Q: What is the target, and where does the binder sit?

A: It is a THAP4-like heme-binding beta-barrel domain-containing protein from unclassified Burkholderiales, possibly just one domain of it. The site spans several strands and their loops, mixing hydrophobic side chains with some polar and basic ones.

Q: Here is the target: MHRSPASKLSALPFLLAWALPLPGHSAGPPDGAALMQAQRQAIAPLAFLDGTWRGPARLFLPGGQSLAMTQTERVGPFLDGTLRLIEGRGHAPDGTVKFNAFAVVSFDPEEKKYRFRSHAQGHQGDFAFELKPDGFVWRVPAGPATIRYTATVKDGVWDEVGERLVEGQAPQRIFEMRLERLGSTPWPVEGAVGPR

And here is the starting 88-residue helical minibinder: MKESAKEFVKLLKKFMKWFLSDEDYEEFDEIVDEVEEEVDDDANAEDMLDALENDEDFRNFFREKEDLPPMKIVFIGHMRILASYLDQ

In silico complex, binder last:
């Protein structure tokens, strides 16, 4: 269902660029089209996240208490496949949205690194992001600890676990969610405003 | 403050103790205690969280500590859900 246009787009421009080098251009910096093509290629594998998602989530507190919530996510490509957009919502037991975050996953082709830019609660931040074959890992510094979120997405299920990491100690689970894919993302590329 | 706000403060402090050094926790604990003394007798858990977020010492605590500002994005969201849960 989510065959990425990026796989189709990524093949043709690279072959042309390699086949016919111009005199004196063998090692010059990439132009904008080449940079965008590199970004599309790096972002295309995130297509496994595309869709609308819902399921239970749980925050674990010290002393054995936990808090249940419903998490929803909406994920899709944007800007000609050079970005993936992620909108997450945490719902209190009465259904009210109490947490709403928007994030952009991008790729810096010069640094060869993914970036995870998040906006929530009047704040913004950039977090380390690492793509895995059927998932991803992202990390939040938290004083002497790090919070590591590990996601596995397989067979329409998004499992994610957050762990408190302190050097010399075993990881402690602080968050979990298990979401099911509900359907496609009604993403706004088709809703773009035309010149007329 | 209401019983939900008292429980919120207890859980908030336990949660932050997981992430703070002993020294930073003592400072955090004092800031929370000071705000707790200033809230209305009928404040609920969400009111208590609002009071903390409006308190200059609370805001400065996160801004002035290395590696705490990124945590605030995730932390506040989770604390909002906790407060809402307790106020039910």
């Amino acid at each position: 269902m989510h065959r990425s246009p990026a796989s189709k787009l990524s093949a043709l421009p690279f072959l042309l660029a390699w086949a016919l080098p111009l005199p004196g251009h063998s090692a010059g910096p990439p132009d904008g089209a080449a940079l965008m093509q590199a970004q599309r290629q790096a972002i295309a594998p995130l297509a496994f996240l595309d869709g609308t998602w819902r399921g239970p989530a749980r925050l674990f507190l010290p002393g054995g208490q936990s808090l249940a919530m419903t998490q929803t996510e909406r994920v899709g490509p944007f800007l000609d496949g050079t970005l993936r957009l992620i909108e997450g919502r945490g719902h209190a037991p009465d259904g009210t949205v109490k947490f709403n975050a928007f994030a952009v996953v991008s790729f810096d082709p010069e640094e060869k690194k993914y970036r995870f830019r998040s906006h929530a609660q009047g704040h913004q931040g950039d977090f380390a992001f690492e793509l895995k074959p059927d998932g991803f890992v992202w990390r939040v510094p938290a004083g002497p600890a790090t919070i590591r979120y590990t996601a596995t997405v397989k067979d329409g299920v998004w499992d994610e676990v957050g762990e408190r990491l302190v050097e010399g100690q075993a990881p402690q689970r602080i968050f979990e969610m298990r979401l099911e894919r509900l359907g496609s993302t009604p993403w706004p590329v088709e809703g773009a405003v035309g010149p007329r | 403050m209401k019983e939900s706000a008292k429980e919120f403060v207890k859980l908030l402090k336990k949660f932050m103790k997981w992430f703070l050094s002993d020294e930073d926790y003592e400072e955090f604990d004092e800031i929370v205690d000071e705000v707790e003394e200033e809230v209305d007798d009928d404040a609920n858990a969400e009111d208590m969280l609002d009071a903390l977020e409006n308190d200059e010492d609370f805001r400065n605590f996160f801004r002035e500590k290395e590696d705490l500002p990124p945590m605030k994005i995730v932390f506040i969201g989770h604390m909002r859900i906790l407060a809402s849960y307790l106020d039910q």

How are its variants judged?

A: Every structure and every effect on binding comes from calculation, not experiment. Each design is compared with the parent, the best design so far. Mutations are always in the binder.

Q: What about F to L at position 15, H to Y at 78 and R to H at 80?

A: F15, in helix 1, lies against target L59 and L61. In helix 5, H78 meets target L59 and F175, while R80 grazes target K98 and Q121. Predicted binding is about the same, so the parent stays. The smaller L15 makes only faint contact, and Y78 trades target F175 for a hydrogen bond to the target's I174 backbone. Gains and losses may cancel.

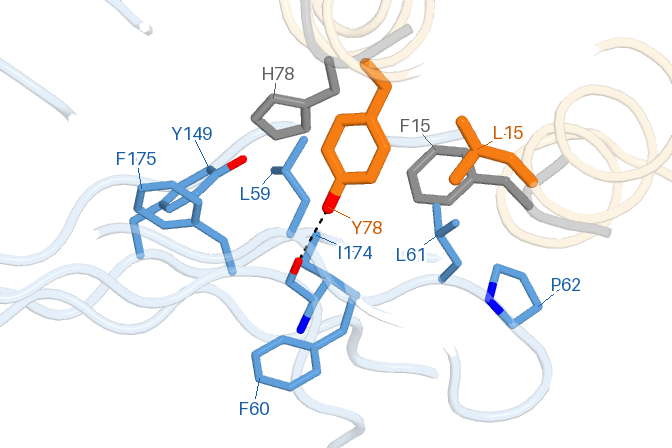
H to Y at 78 and F to L at 15 near target L59, L61 and I174, with old side chains gray, new ones orange and target residues blue. Throughout, dashed lines are the polar contacts of just the one model drawn; the text counts only contacts that most of the models share.

Q: And E to D at position 7?

A: E7, in helix 1, only brushes target Q65. The mutation is predicted to be tolerated, but is not kept. D7 has no lasting contact, suggesting a peripheral position.

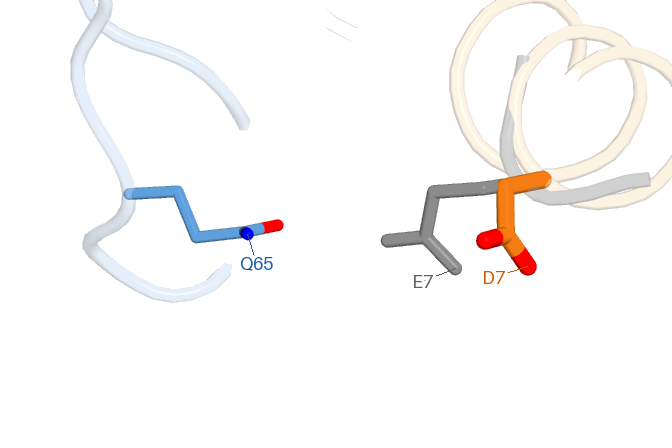
E to D at 7, beside target Q65.

Q: How about V to F at position 74, I to M at 81 and Q to V at 88?

A: In helix 5, V74 grazes target V140 and Y149, and I81 meets target M69, G90 and K98. The terminal Q88 touches target P93. The modelled interface is essentially no better or worse, and the parent stays. F74 reaches target F127, W138 and V140, and M81 adds target H91 and A92. Lost contacts, including those at binder positions 88 and 11, may offset this.

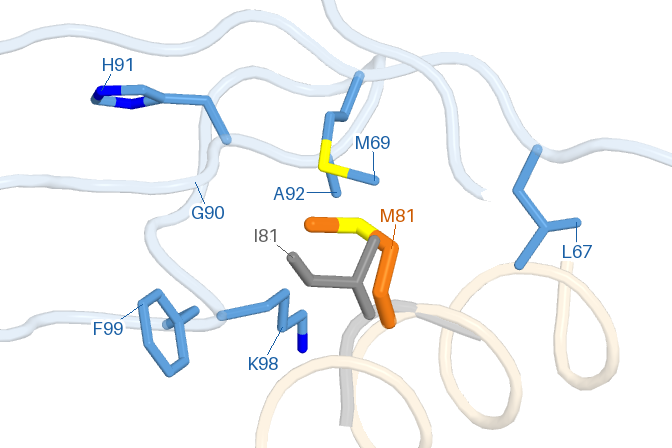
I to M at 81, among target M69, H91 and K98.

Q: What follows from K to E at position 14, K to L at 72 and I to V at 73?

A: K14, in helix 1, touches target P62. In helix 5, K72 meets target H123, and I73 meets target H123, Q124 and F127. The calculation favors this design, which becomes the parent. Those contacts persist, V73 adds target S118, and binder R80 settles against target K98. Removing two lysines may suit a site bearing K98 and R164, but no mutation can be credited alone.

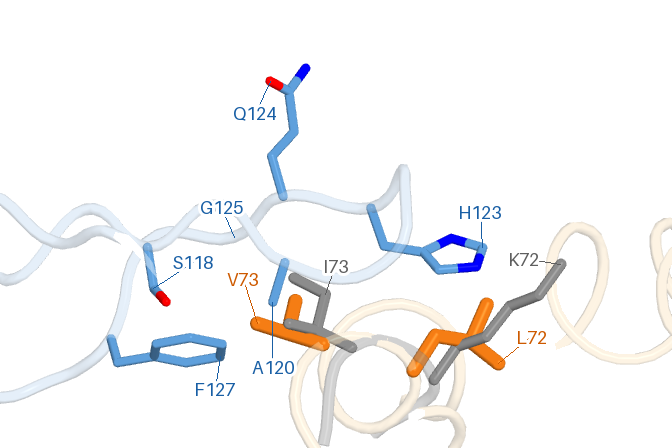
I to V at 73 and K to L at 72, near target S118, H123 and F127.

Q: And M to L at position 71?

A: M71, in helix 5, rests on target A142. Predicted binding is stronger, and the mutation is kept. L71 retains that contact, while binder V74 gains target V140 and binder F75 gains target L59 and I147. The branched, less flexible leucine may seat the helix better.

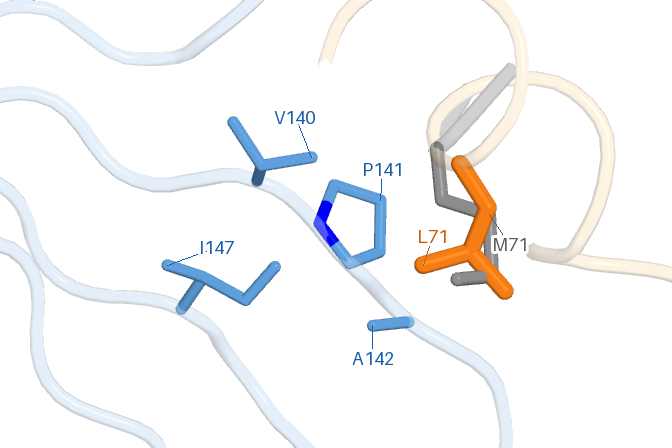
M to L at 71, near target V140, A142 and I147.

Q: What does Y to H at position 85 do?

A: Y85, late in helix 5, touches target P93. Histidine is predicted to be tolerated, without advantage, so the parent stays. H85 meets target L67 and P93, so a smaller ring seems sufficient, though binder F15 loses target L59.

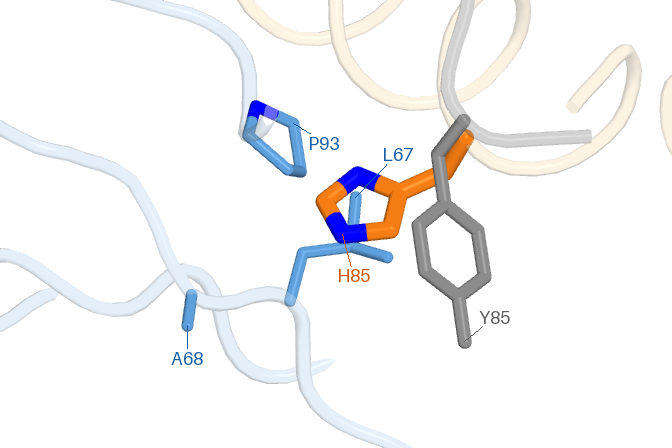
Y to H at 85, near target L67 and P93.

Q: And F to Y at position 15?

A: F15 now contacts target L59 and P62. Predicted binding hardly changes, and the mutation is not kept. Y15 lies against target L61 instead, while binder V74 and F75 lose contacts and I76 gains one. The hydroxyl seems merely to redistribute the packing.

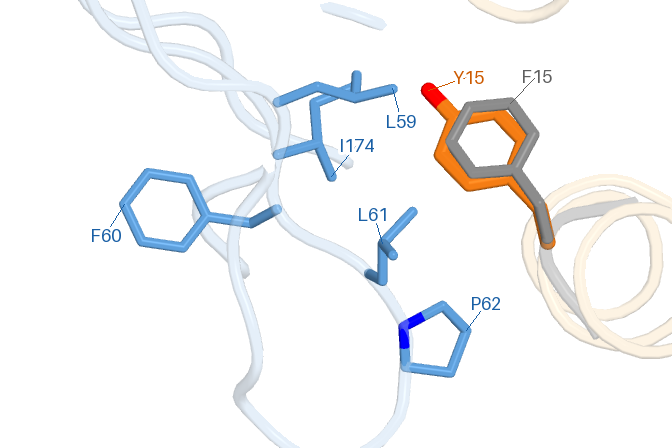
F to Y at 15, near target L59, L61 and P62.

Q: What about S to E at position 21, L to V at 68 and Y to H at 85?

A: The loop residue S21 skims target P144, L68 at the start of helix 5 skims target G143, and Y85 touches target P93. The modelled interface deteriorates sharply, so the parent stays. E21 meets target P144, H85 meets target L67, and V68 has no stable contact. H85 alone is tolerated, which casts suspicion on the others. Beta-branched valine may unsettle the helix.

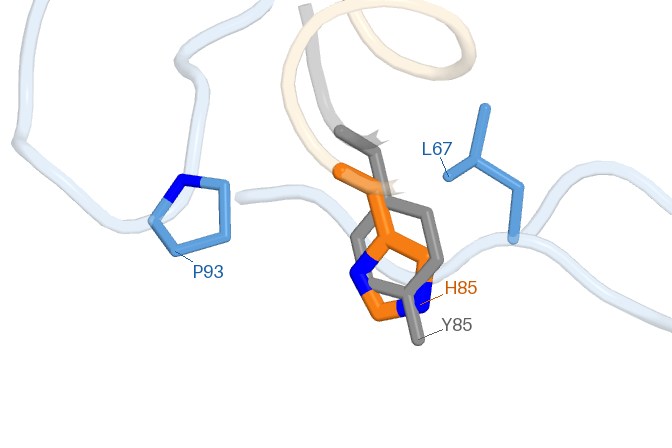
Y to H at 85, beside target L67 and P93.

Q: How do L to I at position 11, F to Y at 15 and S to A at 84 fare?

A: L11, in helix 1, grazes target Q65, F15 meets target L59 and P62, and S84, in helix 5, meets target K98. The set is predicted to be advantageous and is carried forward. I11 reaches target L61, Y15 keeps P62 and A84 keeps K98, while binder D67 and L68 close on target G143. Better packing and alanine's preference for helices may both contribute.

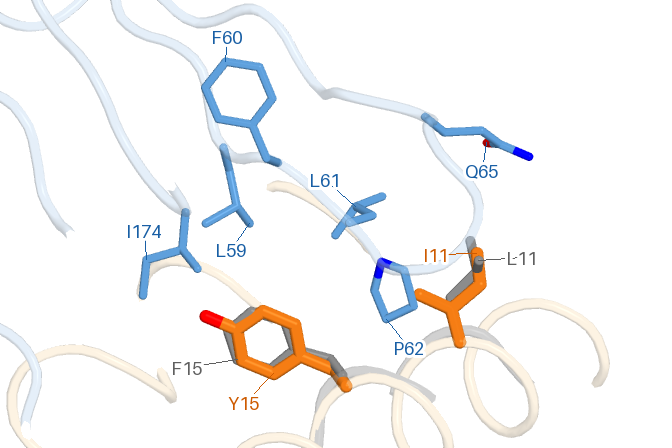
F to Y at 15 and L to I at 11, near target L61, P62 and Q65.

Q: And Y to F at position 15, F to Y at 19 and R to D at 80?

A: Y15 touches target P62, R80 touches target K98, and F19, in helix 1, nestles against target A142, I147 and R164. The calculation strongly disfavors this design, and it is dropped. D80 hydrogen-bonds to target Q121, but the binder shifts: Y19 loses target R164, F15 loosens, and binder W18 loses target F60 and L61. Disturbing this aromatic cluster is a plausible cause.

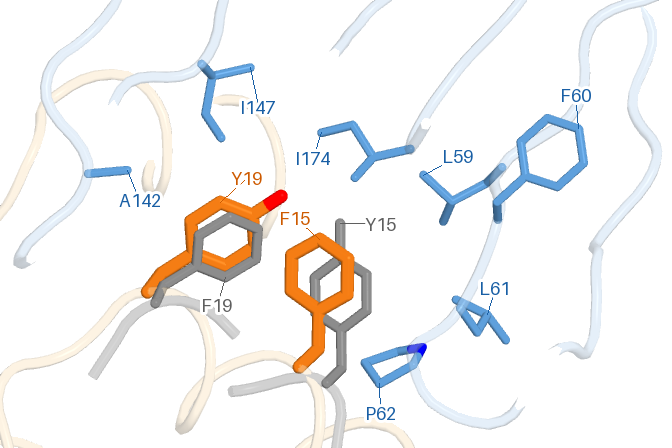
F to Y at 19 and Y to F at 15, near target P62, A142 and I147.

Q: What of S to E at position 21, D to P at 22 and Y to H at 85?

A: S21 skims target P144, D22 in helix 2 has no lasting contact, and Y85 meets target L67 and P93. Together they are predicted to boost binding, giving a new parent. E21 rests on target P144, and H85 adds a hydrogen bond to the target's A68 backbone. P22 has no steady partner but may stiffen the start of its helix. Since E21 and H85 fit here, V68 looks the likelier cause of the earlier setback.

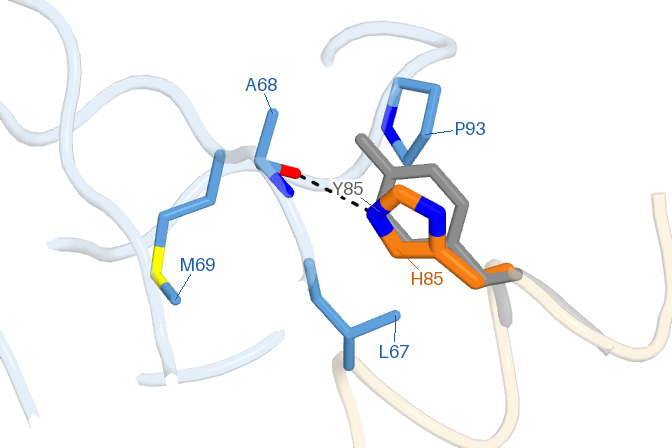
Y to H at 85, near target L67, A68 and P93.

Q: How about E to G at position 46, E to I at 66 and G to A at 77?

A: E46, in helix 3, forms a salt bridge with target K98. The loop residue E66 grazes target G143, and G77, in helix 5, grazes target K98, F99 and Q121. Predicted binding is far weaker, so the parent stays. A77 meets target F99, but the salt bridge disappears, as do binder D67's backbone hydrogen bonds with target A142 and G143. These polar losses probably dominate.

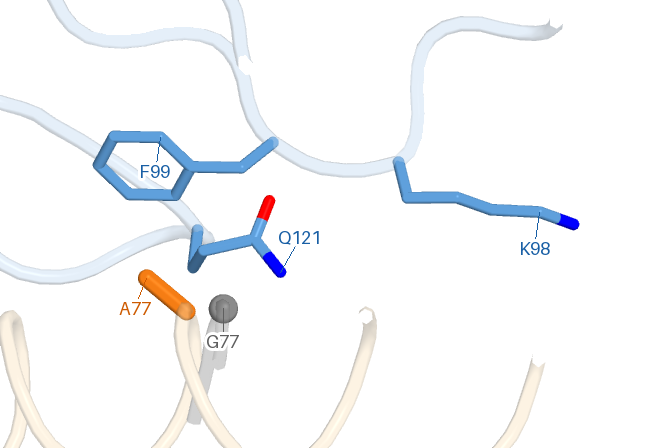
G to A at 77, near target K98, F99 and Q121.

Q: And E to Q at position 46, P to V at 70 and A to G at 84?

A: E46 and A84 both engage target K98, and P70, in helix 5, lies against target F127 and P141. This set is predicted to be very damaging and is discarded. V70 adds target V140, but neutral Q46 scarcely reaches K98, G84 loses contact, and binder D67 again loses its backbone bonds. Both charge and local backbone shape may matter.

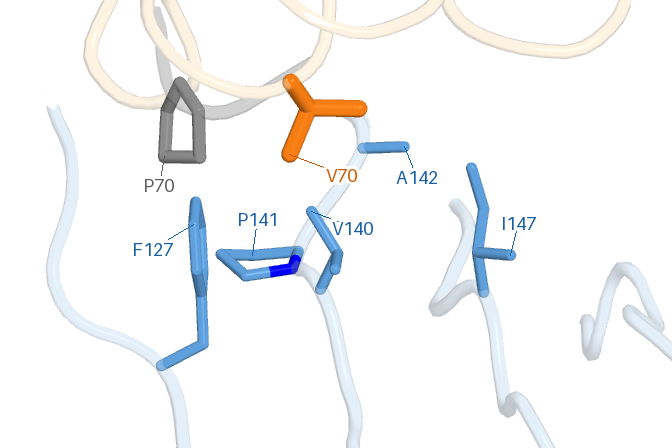
P to V at 70, near target F127, V140 and P141.

Q: What happens with E to D at position 14, L to A at 20 and H to I at 78?

A: E14 touches target P62, the loop residue L20 brushes target P144, and H78 meets target L59, F99 and F175. The mutations are predicted to diminish binding and are not kept. D14 and A20 preserve their contacts, but I78 retains only target L59. A flat ring may suit those phenylalanines better.

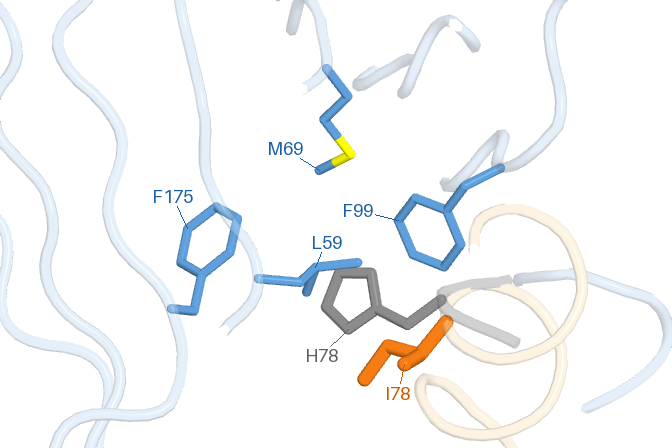
H to I at 78, near target L59, F99 and F175.

Q: And L to D at position 71, V to S at 74 and I to T at 81?

A: L71 rests on target A142, V74 skims a hydrophobic patch including target W138 and V140, and I81 meets target M69, H91 and K98. The modelled interface deteriorates, so the parent stays. The binder moves, with D71 hydrogen-bonding to target Y149 and S74 meeting target F99, while T81 makes only glancing contacts and binder E46 loses its salt bridge. Small polar groups seem ill suited to this greasy surface.

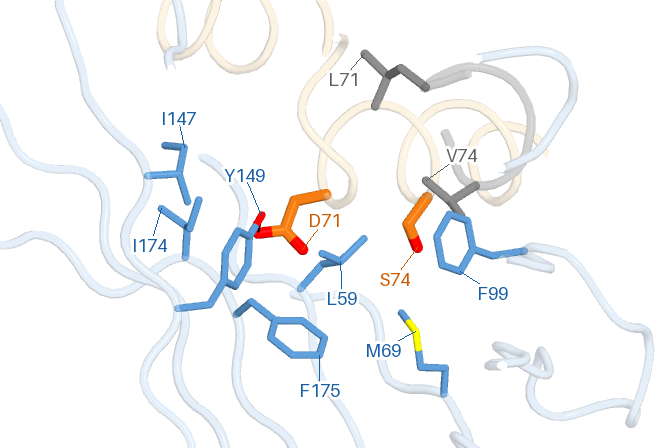
L to D at 71 and V to S at 74 near target F99 and Y149, with the old binder overlaid on the new pose.

Q: What about L to M at position 72?

A: L72 lies against target H123. Predicted binding holds level, and leucine stays. M72 makes the same contact, so either nonpolar chain seems to serve.

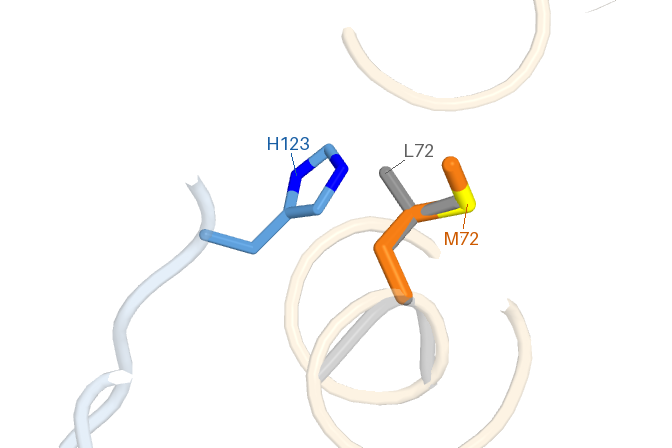
L to M at 72, beside target H123.

Q: And F to N at position 19, L to I at 71 and G to L at 77?

A: F19 meets target A142, A145, I147 and R164, L71 meets target A142, and G77 grazes target K98, F99 and Q121. The design is heavily disfavored by the calculation and is dropped. The binder cannot be placed reliably, so contacts offer no explanation. Losing a ring or crowding the glycine position might be responsible.

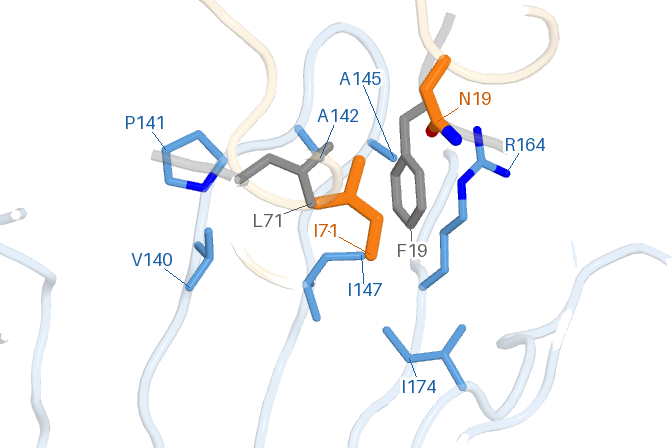
F to N at 19 and L to I at 71, near target A142, I147 and R164.

Q: Which design comes out best overall?

A: The one carrying I11, E14, Y15, E21, P22, L71, L72, V73, A84 and H85. Its predicted binding is far stronger than the start's, and its interface is modelled with confidence: MKESAKEFVKILKEYMKWFLEPEDYEEFDEIVDEVEEEVDDDANAEDMLDALENDEDFRNFFREKEDLPPLLVVFIGHMRILAAHLDQ

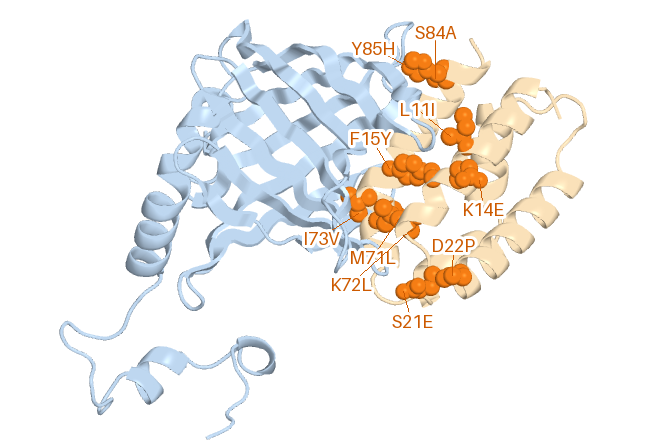
The final complex, with the target pale blue, the binder pale orange and side chains that differ from the start as orange spheres.

Q: So what does this target want from a binder?

A: The predictions favor aromatic side chains on helix 1, with W18 against target F60 to P62 and F19 against target A142, I147 and R164. Along helix 5 they favor nonpolar residues at 70 to 74 and 81, with leucine at 71 the only gain isolated by a single mutation. They also favor a ring at 78 and, alongside E21 and P22, a hydrogen-bonding histidine at 85. The polar anchors are E46, paired with target K98, and the backbone of D67, bonded to target A142 and G143.

The predictions disfavor designs that remove the charge at 46, replace F19 or P70, put valine at 68, enlarge G77 or make the hydrophobic face of helix 5 polar. These warnings all come from combined mutations, so the blame on any one position is an inference.